Tuning an antibody Fv against a transcriptional antiterminator

A tyrosine flanked by acidic residues, on a helix near the N-terminus, is the landmark of this site. The target was a transcriptional antiterminator, or possibly one domain of it, and the binder was an antibody Fv.

Target sequence: MISCQEYDYIEIACLYQLPVRLTLKNGQLVEGHAKDTVRNSDRQECLSLQTSLGLQIVVLDELASMEATQPNAYFDVVEF

Starting design: VH: QITLKESGPTLVKPTQTLTLTCSFSGFSLGTEPVQLGWIRQPPGKALEWLALISRSDREWHTTSLKTRLTISKDTSKNQVVLTMTNMDPVDTATYYCARRPPPLKDSEGPFDIWGQGTTVTVSS VL: ELVLTQPPSVSAAPGQKVTISCSGSSSNIGKYHVSWYQQLPGTAPKLLIYDNNKRPSGIPDRFSGSKSGTSATLGITGLQTGDEADYYCGTLDSSSKAEVFGGGTELTVL

Predicted complex (target, then binder):
């Protein structure tokens, strides 16, 4: 379950549509612009990312880290 | 200038539901990634965090009271509302509204702004 | 038992220095930044220190904070009678997913 502090950065990334690289707990990488938080069919919280291959949905609890791919005022890397 | 002000009943009876409102100004929950929450303090005792709500309506509640607490917001009225069911005399406390600011690099948001608090007595 | 432990009281004379400790664990102080709050008698808490050692605008530099391992310390130098208050440490706790506060420390200036 995501903490309020971890969620702050997810919300900021979505609000400003920041370019990020996500690393999942299984080692998978996903890169794109953060778009929104949504729930999947299992009612899990997810982050939607606009990638070069289209919109991808990532379960928040599967995130290991989120890295900014361009400088911003809010974070360089967030560990989950 | 950022302000928070709590309002609601000062006396409730056991088993009743408490509803407290935090009215705020100087920022917008609709456009800013701040969090608002509630912290209580029984007379002569320590601070106890109760709940938080984010801009996107994500909620966090203290585990021991999770089934009794609801937190919601009304962005158009600049208000956050706490509801606590099945009140008991041990819930007698001063209830504070407090804000967590948007984080910045290497900064984890503290409760930077507090309301003055509202005292709620639960008694037969 | 409280997740964050503080001494219940400390005291010192005007002009002296005190420290107030906050002991936690790897799931809270060891992982997250610590804030300190001052509560003057009859008033709401006020943010005194955030991010372990930073002062908000308007807080004099005689208030300081530090963190080492799973413990945090609030330092106050040049004690004044107006510093008589309760002091609370606060942080996030990863095992309960809750914001947690210490039990508070009553400072008396003798």
């Amino acid at each position: 379950m995501i903490s309020c502090q971890e969620y702050d950065y997810i919300e900021i990334a979505c609000l400003y549509q920041l370019p990020v690289r996500l690393t999942l707990k299984n080692g998978q990488l996903v890169e794109g612009h953060a778009k929104d938080t949504v729930r999947n069919s299992d009612r899990q919280e997810c982050l939607s990312l606009q990638t070069s291959l289209g919109l991808q949905i990532v379960v928040l609890d599967e995130l290991a880290s989120m890295e900014a791919t361009q400088p911003n005022a809010y974070f360089d890397v967030v560990e989950f | 200038q950022i302000t928070l002000k709590e309002s609601g009943p000062t006396l409730v009876k056991p088993t009743q539901t408490l509803t407290l409102t935090c009215s705020f100004s100087g920022f917008s929950l609709g456009t800013e990634p701040v969090q608002l929450g509630w912290i209580r303090q029984p007379p002569g005792k320590a601070l106890e965090w109760l709940a938080l709500i984010s801009r996107s309506d994500r909620e966090w509640h203290t585990t021991s009271l999770k089934t009794r607490l609801t937190i919601s917001k009304d962005t158009s009225k600049n208000q956050v509302v706490l509801t606590m069911t099945n009140m008991d005399p041990v819930d007698t406390a001063t209830y504070y509204c407090a804000r967590r600011p948007p984080p910045l690099k290497d900064s984890e948001g503290p409760f930077d702004i507090w309301g003055q608090g509202t005292t709620v007595t639960v008694s037969s | 038992e409280l997740v964050l432990t503080q001494p219940p009281s400390v005291s010192a004379a005007p002009g002296q220095k005190v420290t107030i400790s906050c002991s936690g664990s790897s799931s809270n102080i060891g992982k997250y930044h610590v804030s300190w709050y001052q509560q003057l008698p009859g008033t709401a808490p006020k943010l005194l220190i955030y991010d372990n050692n930073k002062r908000p605008s308007g807080i004099p530099d005689r208030f300081s904070g530090s963190k080492s391992g799973t413990s945090a310390t609030l330092g106050i130098t040049g004690l004044q009678t107006g510093d008589e208050a309760d002091y609370y440490c606060g942080t996030l706790d990863s095992s309960s997913k809750a914001e947690v506060f210490g039990g508070g420390t009553e400072l008396t200036v003798l």

All structures and effects of swaps were inferred by computer prediction, and none was measured. Numbering is sequential along each chain, without an antibody scheme. Binder residues carry VH or VL, and unlabeled residues are the target's.

In the starting design, the first baseline, CDR-H2 lay against Cys4 and Tyr7, while VH Arg55, VH Arg58 and VH Arg100 formed salt bridges with Glu11, Glu45 and Asp8, respectively.

VH T31S with VH R58K was flagged for a possible loss of predicted affinity. VH position 31 only grazed Leu15 either way. VH Lys58 still lay against Tyr7 but lacked the arginine's salt bridge to Glu45, perhaps because lysine is shorter and offers fewer hydrogen-bond donors.

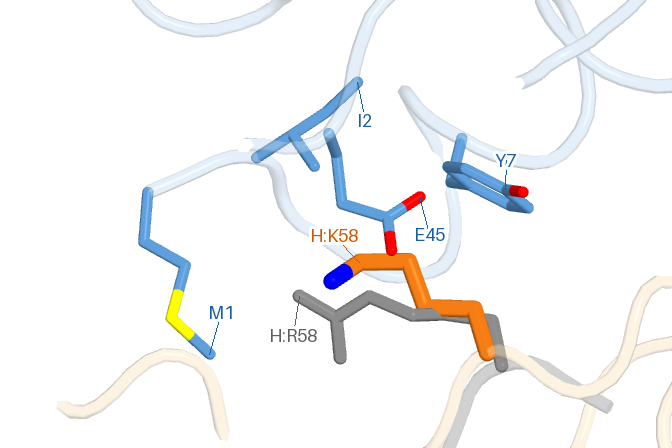
VH R58K near target Tyr7 and Glu45, with the old side chain gray, the new one orange and target residues blue. Each close-up shows one of several predicted models, with close polar atoms joined by dashes; the text counts only contacts that most of the models share.

According to the prediction, VH Q35H with VH R55Y made the binder no better or worse at holding the target. VH His35 kept the hydrogen bond to Asp8 and exchanged one to the Cys4 backbone for one to Glu11. VH Tyr55 replaced the Glu11 salt bridge with a backbone hydrogen bond and reached Leu15. Gains and losses may have canceled, and neither swap was kept.

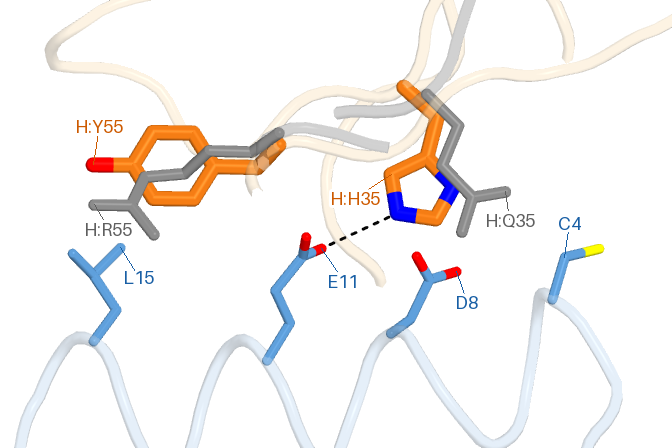
VH Q35H and VH R55Y with target Cys4, Asp8, Glu11 and Leu15.

The next mutant modeled was VH R58K with VH E108Q, and it appeared to impair binding. This time VH Lys58 held both Tyr7 and the Glu45 salt bridge, and VH Gln108 touched Gln5 as the glutamate had. The contacts did not explain the drop.

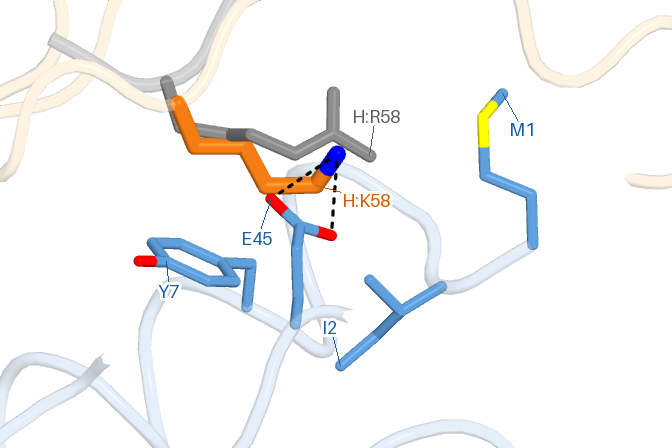
VH R58K beside target Met1, Ile2, Tyr7 and Glu45.

VH Q35M with VH K105A, compared with the baseline, produced tighter predicted binding. VH Met35 gave up hydrogen bonds to Cys4 and Asp8 and settled against Cys4 and Tyr7, suitable company for a flexible, nonpolar side chain. VH Lys105 had engaged the stretch from Asn72 to Asp76, including a salt bridge to Asp76, whereas alanine merely brushed Tyr74. Meanwhile VH Arg55 gained a salt bridge to Asp36, and a backbone hydrogen bond involving VH Ser56 moved from Glu11 to Arg39. The Fv may have seated itself better, though neither swap could be credited alone. Both went into the baseline.

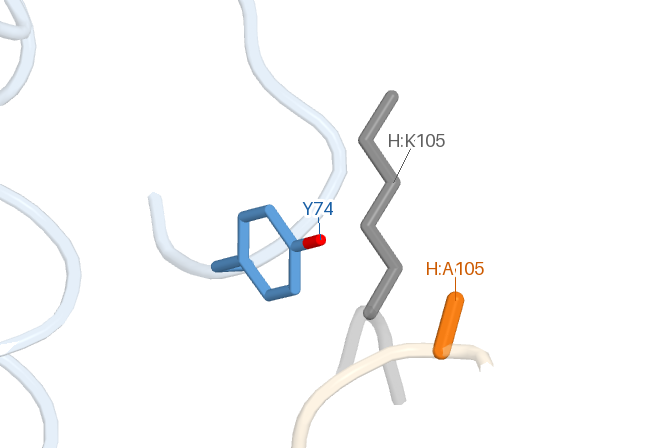
VH K105A near target Tyr74, with the old binder laid onto the new pose.

My read on VH P102L with VL L92Y was a probable gain in predicted affinity. VH Leu102 added Glu11 to the proline's contact with Asp8. VL Tyr92 covered Ser3, Cys4 and Gln5, where leucine had reached only Gln5. The larger side chains plausibly filled space along the helix, and VH Ala105 gained a backbone hydrogen bond to Tyr74, although some packing was lost elsewhere. This mutant became the baseline.

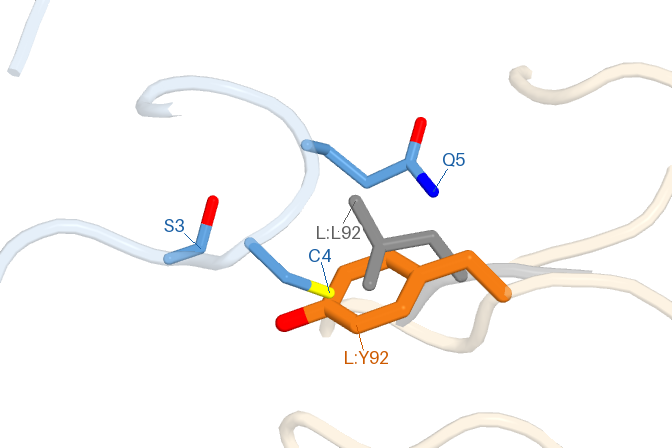
VL L92Y against target Ser3, Cys4 and Gln5.

VH A105K with VL E99W drew a flag for a large loss of predicted affinity. The restored VH Lys105 again engaged Ala73 through Asp76, while VL position 99 stayed at the fringe of Cys4 and Gln5. However, VH Met35 left Tyr7, VH Leu52 left Cys4, and VH Arg55 lost Asp36. Either swap could have shifted the Fv, so richer contacts at one residue were a poor guide to the whole.

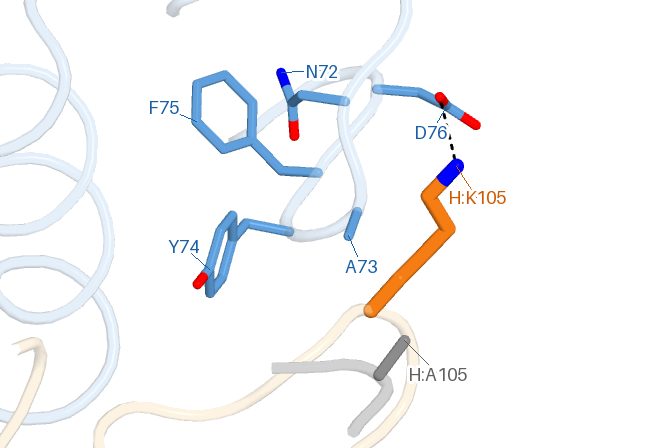
VH A105K near target Asn72 through Asp76, with the old binder laid onto the new pose.

The prediction said that VH L102D with VL Y92L made the binder far worse at holding the target. No reliable pose emerged, so the new contacts were unknown. VH Leu102 had rested on Asp8 and Glu11, where an aspartate would probably be repelled, and VL Tyr92 had covered Ser3 through Gln5. Since earlier designs tolerated VL Leu92, I suspected the added charge more.

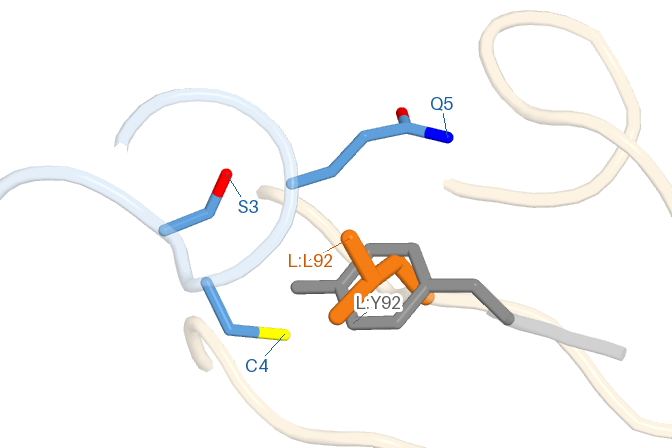
VL Y92L with target Ser3, Cys4 and Gln5.

When VH R58H with VH W60R was modeled, it appeared to impair binding severely. In the baseline, VH Arg58 lay on Tyr7 and bridged to both Glu45 and Asp61, while VH Trp60 covered Ser3, Cys4 and Tyr7 and hydrogen-bonded to the Ile2 backbone. The mutant could not be placed with confidence. Histidine is short and mostly neutral, and arginine lacks tryptophan's broad ring, so both roles may have suffered.

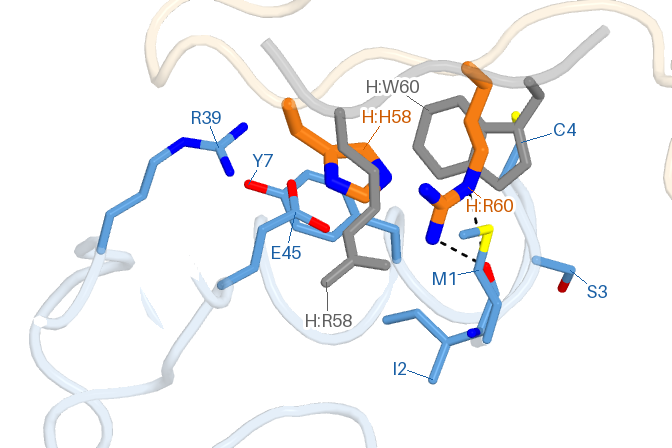
VH W60R and VH R58H near target Ile2, Ser3, Cys4, Tyr7 and Glu45.

Against the baseline, VH M35K with VH R100K gave much looser computed binding. VH Lys35 left Tyr7 and paired with Asp8, while VH Lys100 lost the arginine's bridge to Asp8 and found no stable partner. VH Arg55 also lost Asp36. Supplying Asp8 with a charge from another position was apparently no substitute for the old arrangement.

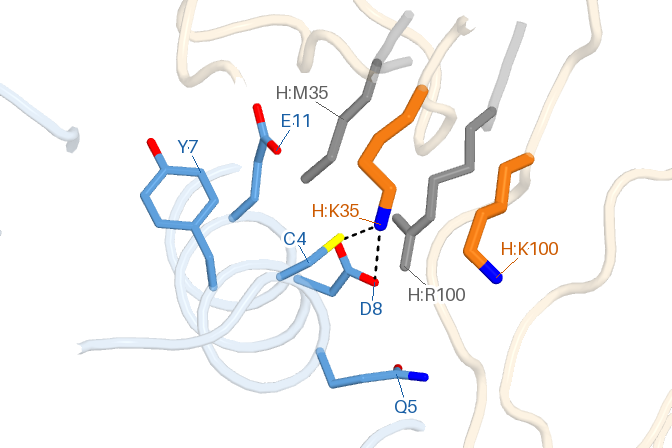
VH M35K and VH R100K near target Cys4, Tyr7, Asp8 and Glu11.

I read VH R55Y with VH R58L as probably a large loss in predicted affinity. VH Tyr55 hydrogen-bonded to Glu11 and VH Leu58 touched Tyr7 and Glu45, but the salt bridges to Glu11, Asp36, Glu45 and Asp61 were gone. Neutral side chains seemed a poor match for this acidic patch, although VH R55Y had been tolerated in an earlier pairing.

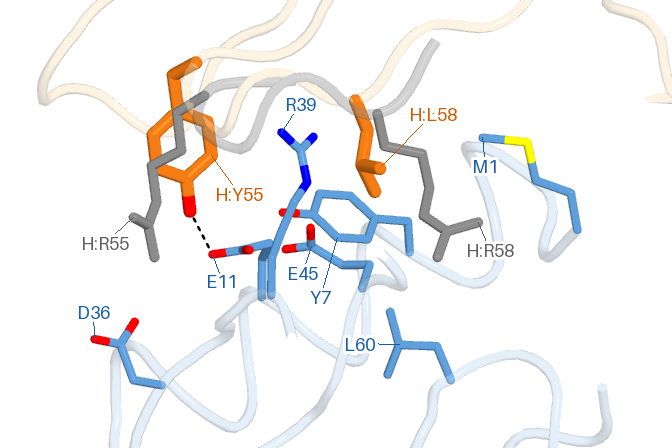
VH R58L and VH R55Y with target Tyr7, Glu11, Asp36 and Glu45.

The flag on VH R58K with VL Y32K was a steep fall in predicted affinity. VH Lys58 kept Tyr7 and Glu45 but missed Asp61, and VL Lys32 hardly reached Gln5, on which the tyrosine had rested. CDR-H2 also lost its links to Asp36 and Arg39. Keeping the positive charge at VH position 58 did not preserve the network around it.

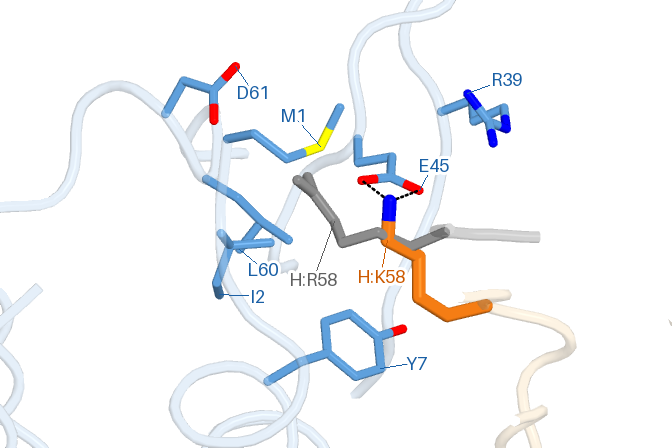
VH R58K among target Tyr7, Arg39, Glu45 and Asp61.

By the prediction, VH R58K with VH W60F left the binder much worse at holding the target. VH Lys58 touched Tyr7 and Glu45 without forming salt bridges. VH Phe60 preserved the packing on Ser3, Cys4 and Tyr7 but, having no ring NH, lost the hydrogen bond to Ile2. The missing polar contacts were a likely cause, despite new hydrogen bonds elsewhere in CDR-H2.

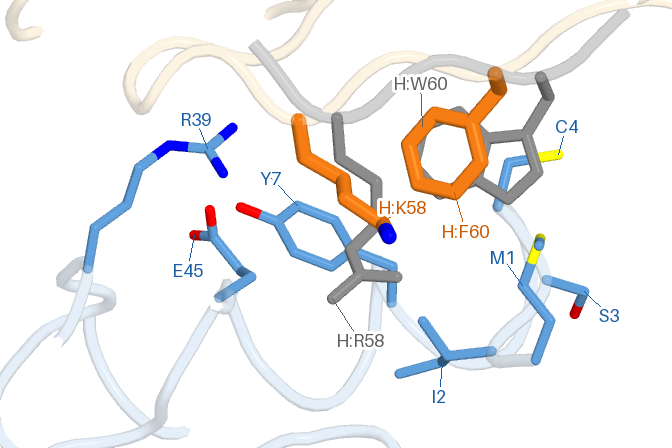
VH W60F and VH R58K beside target Ile2, Ser3, Cys4, Tyr7 and Glu45.

Modeled next was VH R58K with VH L104R, which appeared to weaken binding greatly. VH Lys58 retained only Tyr7. VH Arg104 lay against Tyr74, leaving Ile12 and Leu15, a nonpolar patch well suited to leucine. Lost salt bridges and lost hydrophobic cover could both have contributed.

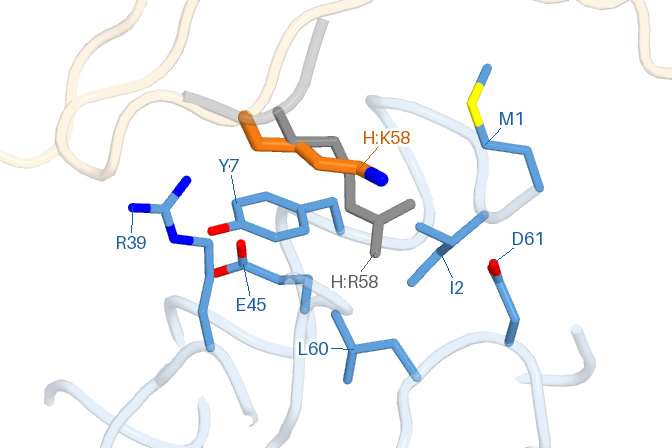
VH R58K with target Tyr7, Arg39, Glu45, Leu60 and Asp61.

VH W60Y with VH R100L produced far looser predicted binding than the baseline. The pose was too uncertain to read contacts from. On chemistry alone, leucine could not replace the salt bridge from VH Arg100 to Asp8, and tyrosine might not reach the Ile2 backbone as VH Trp60 had.

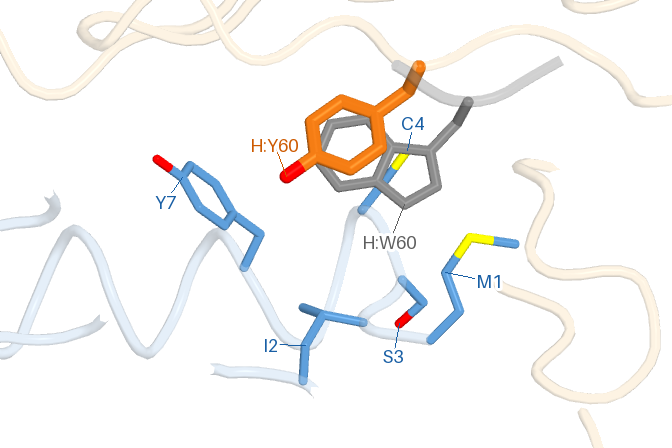
VH W60Y near target Ile2, Ser3, Cys4 and Tyr7.

My take on VH R55H with VH L102V was probably a large drop in modeled affinity. VH His55 hydrogen-bonded to Glu11 in place of the salt bridges to Glu11 and Asp36. VH Val102 kept Glu11 but traded Asp8 for Ile12, which VH Pro103 and VH Leu104 both ceased to touch. Lost charge, a disturbed CDR-H3 or both may have been responsible.

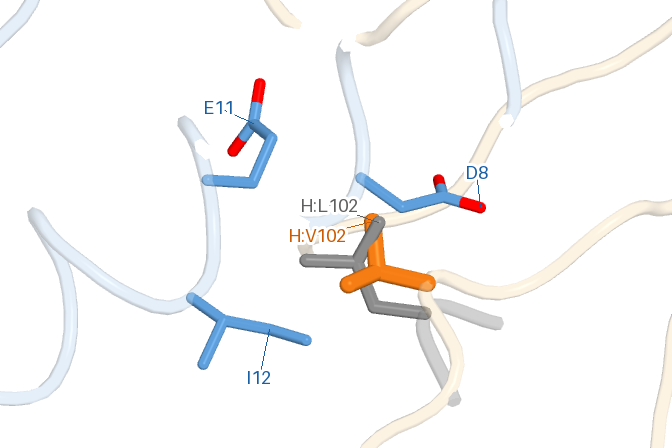
VH L102V against target Asp8, Glu11 and Ile12.

VH R100K with VL Y92D was flagged for a possible loss of computed affinity. Here VH Lys100 kept the Asp8 salt bridge. VL Asp92 hydrogen-bonded to the backbone of Cys4 and Gln5 but gave up the tyrosine's packing on Ser3 and Cys4. New polar contacts, including a salt bridge from VL Lys31 to Glu6, apparently did not make up the difference.

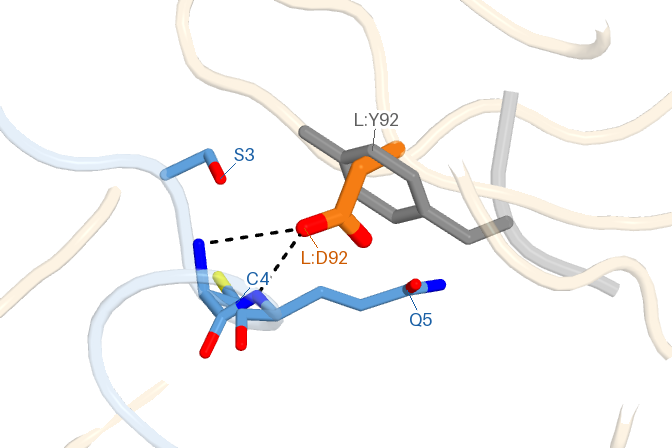
VL Y92D beside target Ser3, Cys4 and Gln5.

The best design overall carried VH Q35M, VH P102L, VH K105A and VL L92Y. It had a confidently modeled interface and was predicted to bind far better than the start.

Final design: VH: QITLKESGPTLVKPTQTLTLTCSFSGFSLGTEPVMLGWIRQPPGKALEWLALISRSDREWHTTSLKTRLTISKDTSKNQVVLTMTNMDPVDTATYYCARRPLPLADSEGPFDIWGQGTTVTVSS VL: ELVLTQPPSVSAAPGQKVTISCSGSSSNIGKYHVSWYQQLPGTAPKLLIYDNNKRPSGIPDRFSGSKSGTSATLGITGLQTGDEADYYCGTYDSSSKAEVFGGGTELTVL

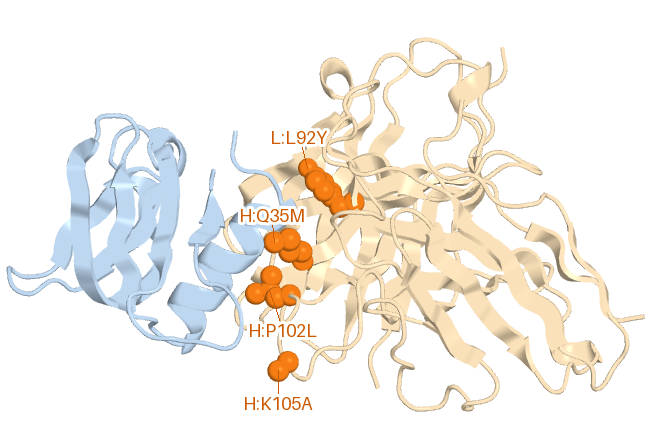
The final complex, with the target pale blue, the binder pale orange and side chains that differ from the start as orange spheres.

Because the swaps came in pairs, preferences at single positions remained inferences. The predictions favored arginines facing the target's acids: VH Arg55 at Glu11 and Asp36, VH Arg58 at Glu45 and Asp61, and VH Arg100 at Asp8. They favored large aromatics near the target's N-terminus, namely VH Trp60, with its hydrogen bond to Ile2, and VL Tyr92 and VL Tyr32 around Gln5. Along the helix they favored nonpolar packing, with VH Met35 on Tyr7, VH Leu102 across Asp8 and Glu11, and VH Leu104 on Ile12 and Leu15, next to a small VH Ala105.

They disfavored every mutant that replaced VH Arg58, even with lysine, and every one that replaced VH Trp60 or VH Arg100. They also argued against an acid at VH position 102, a smaller residue at VL position 92, and trading packing for a positive charge simply because the target is acidic.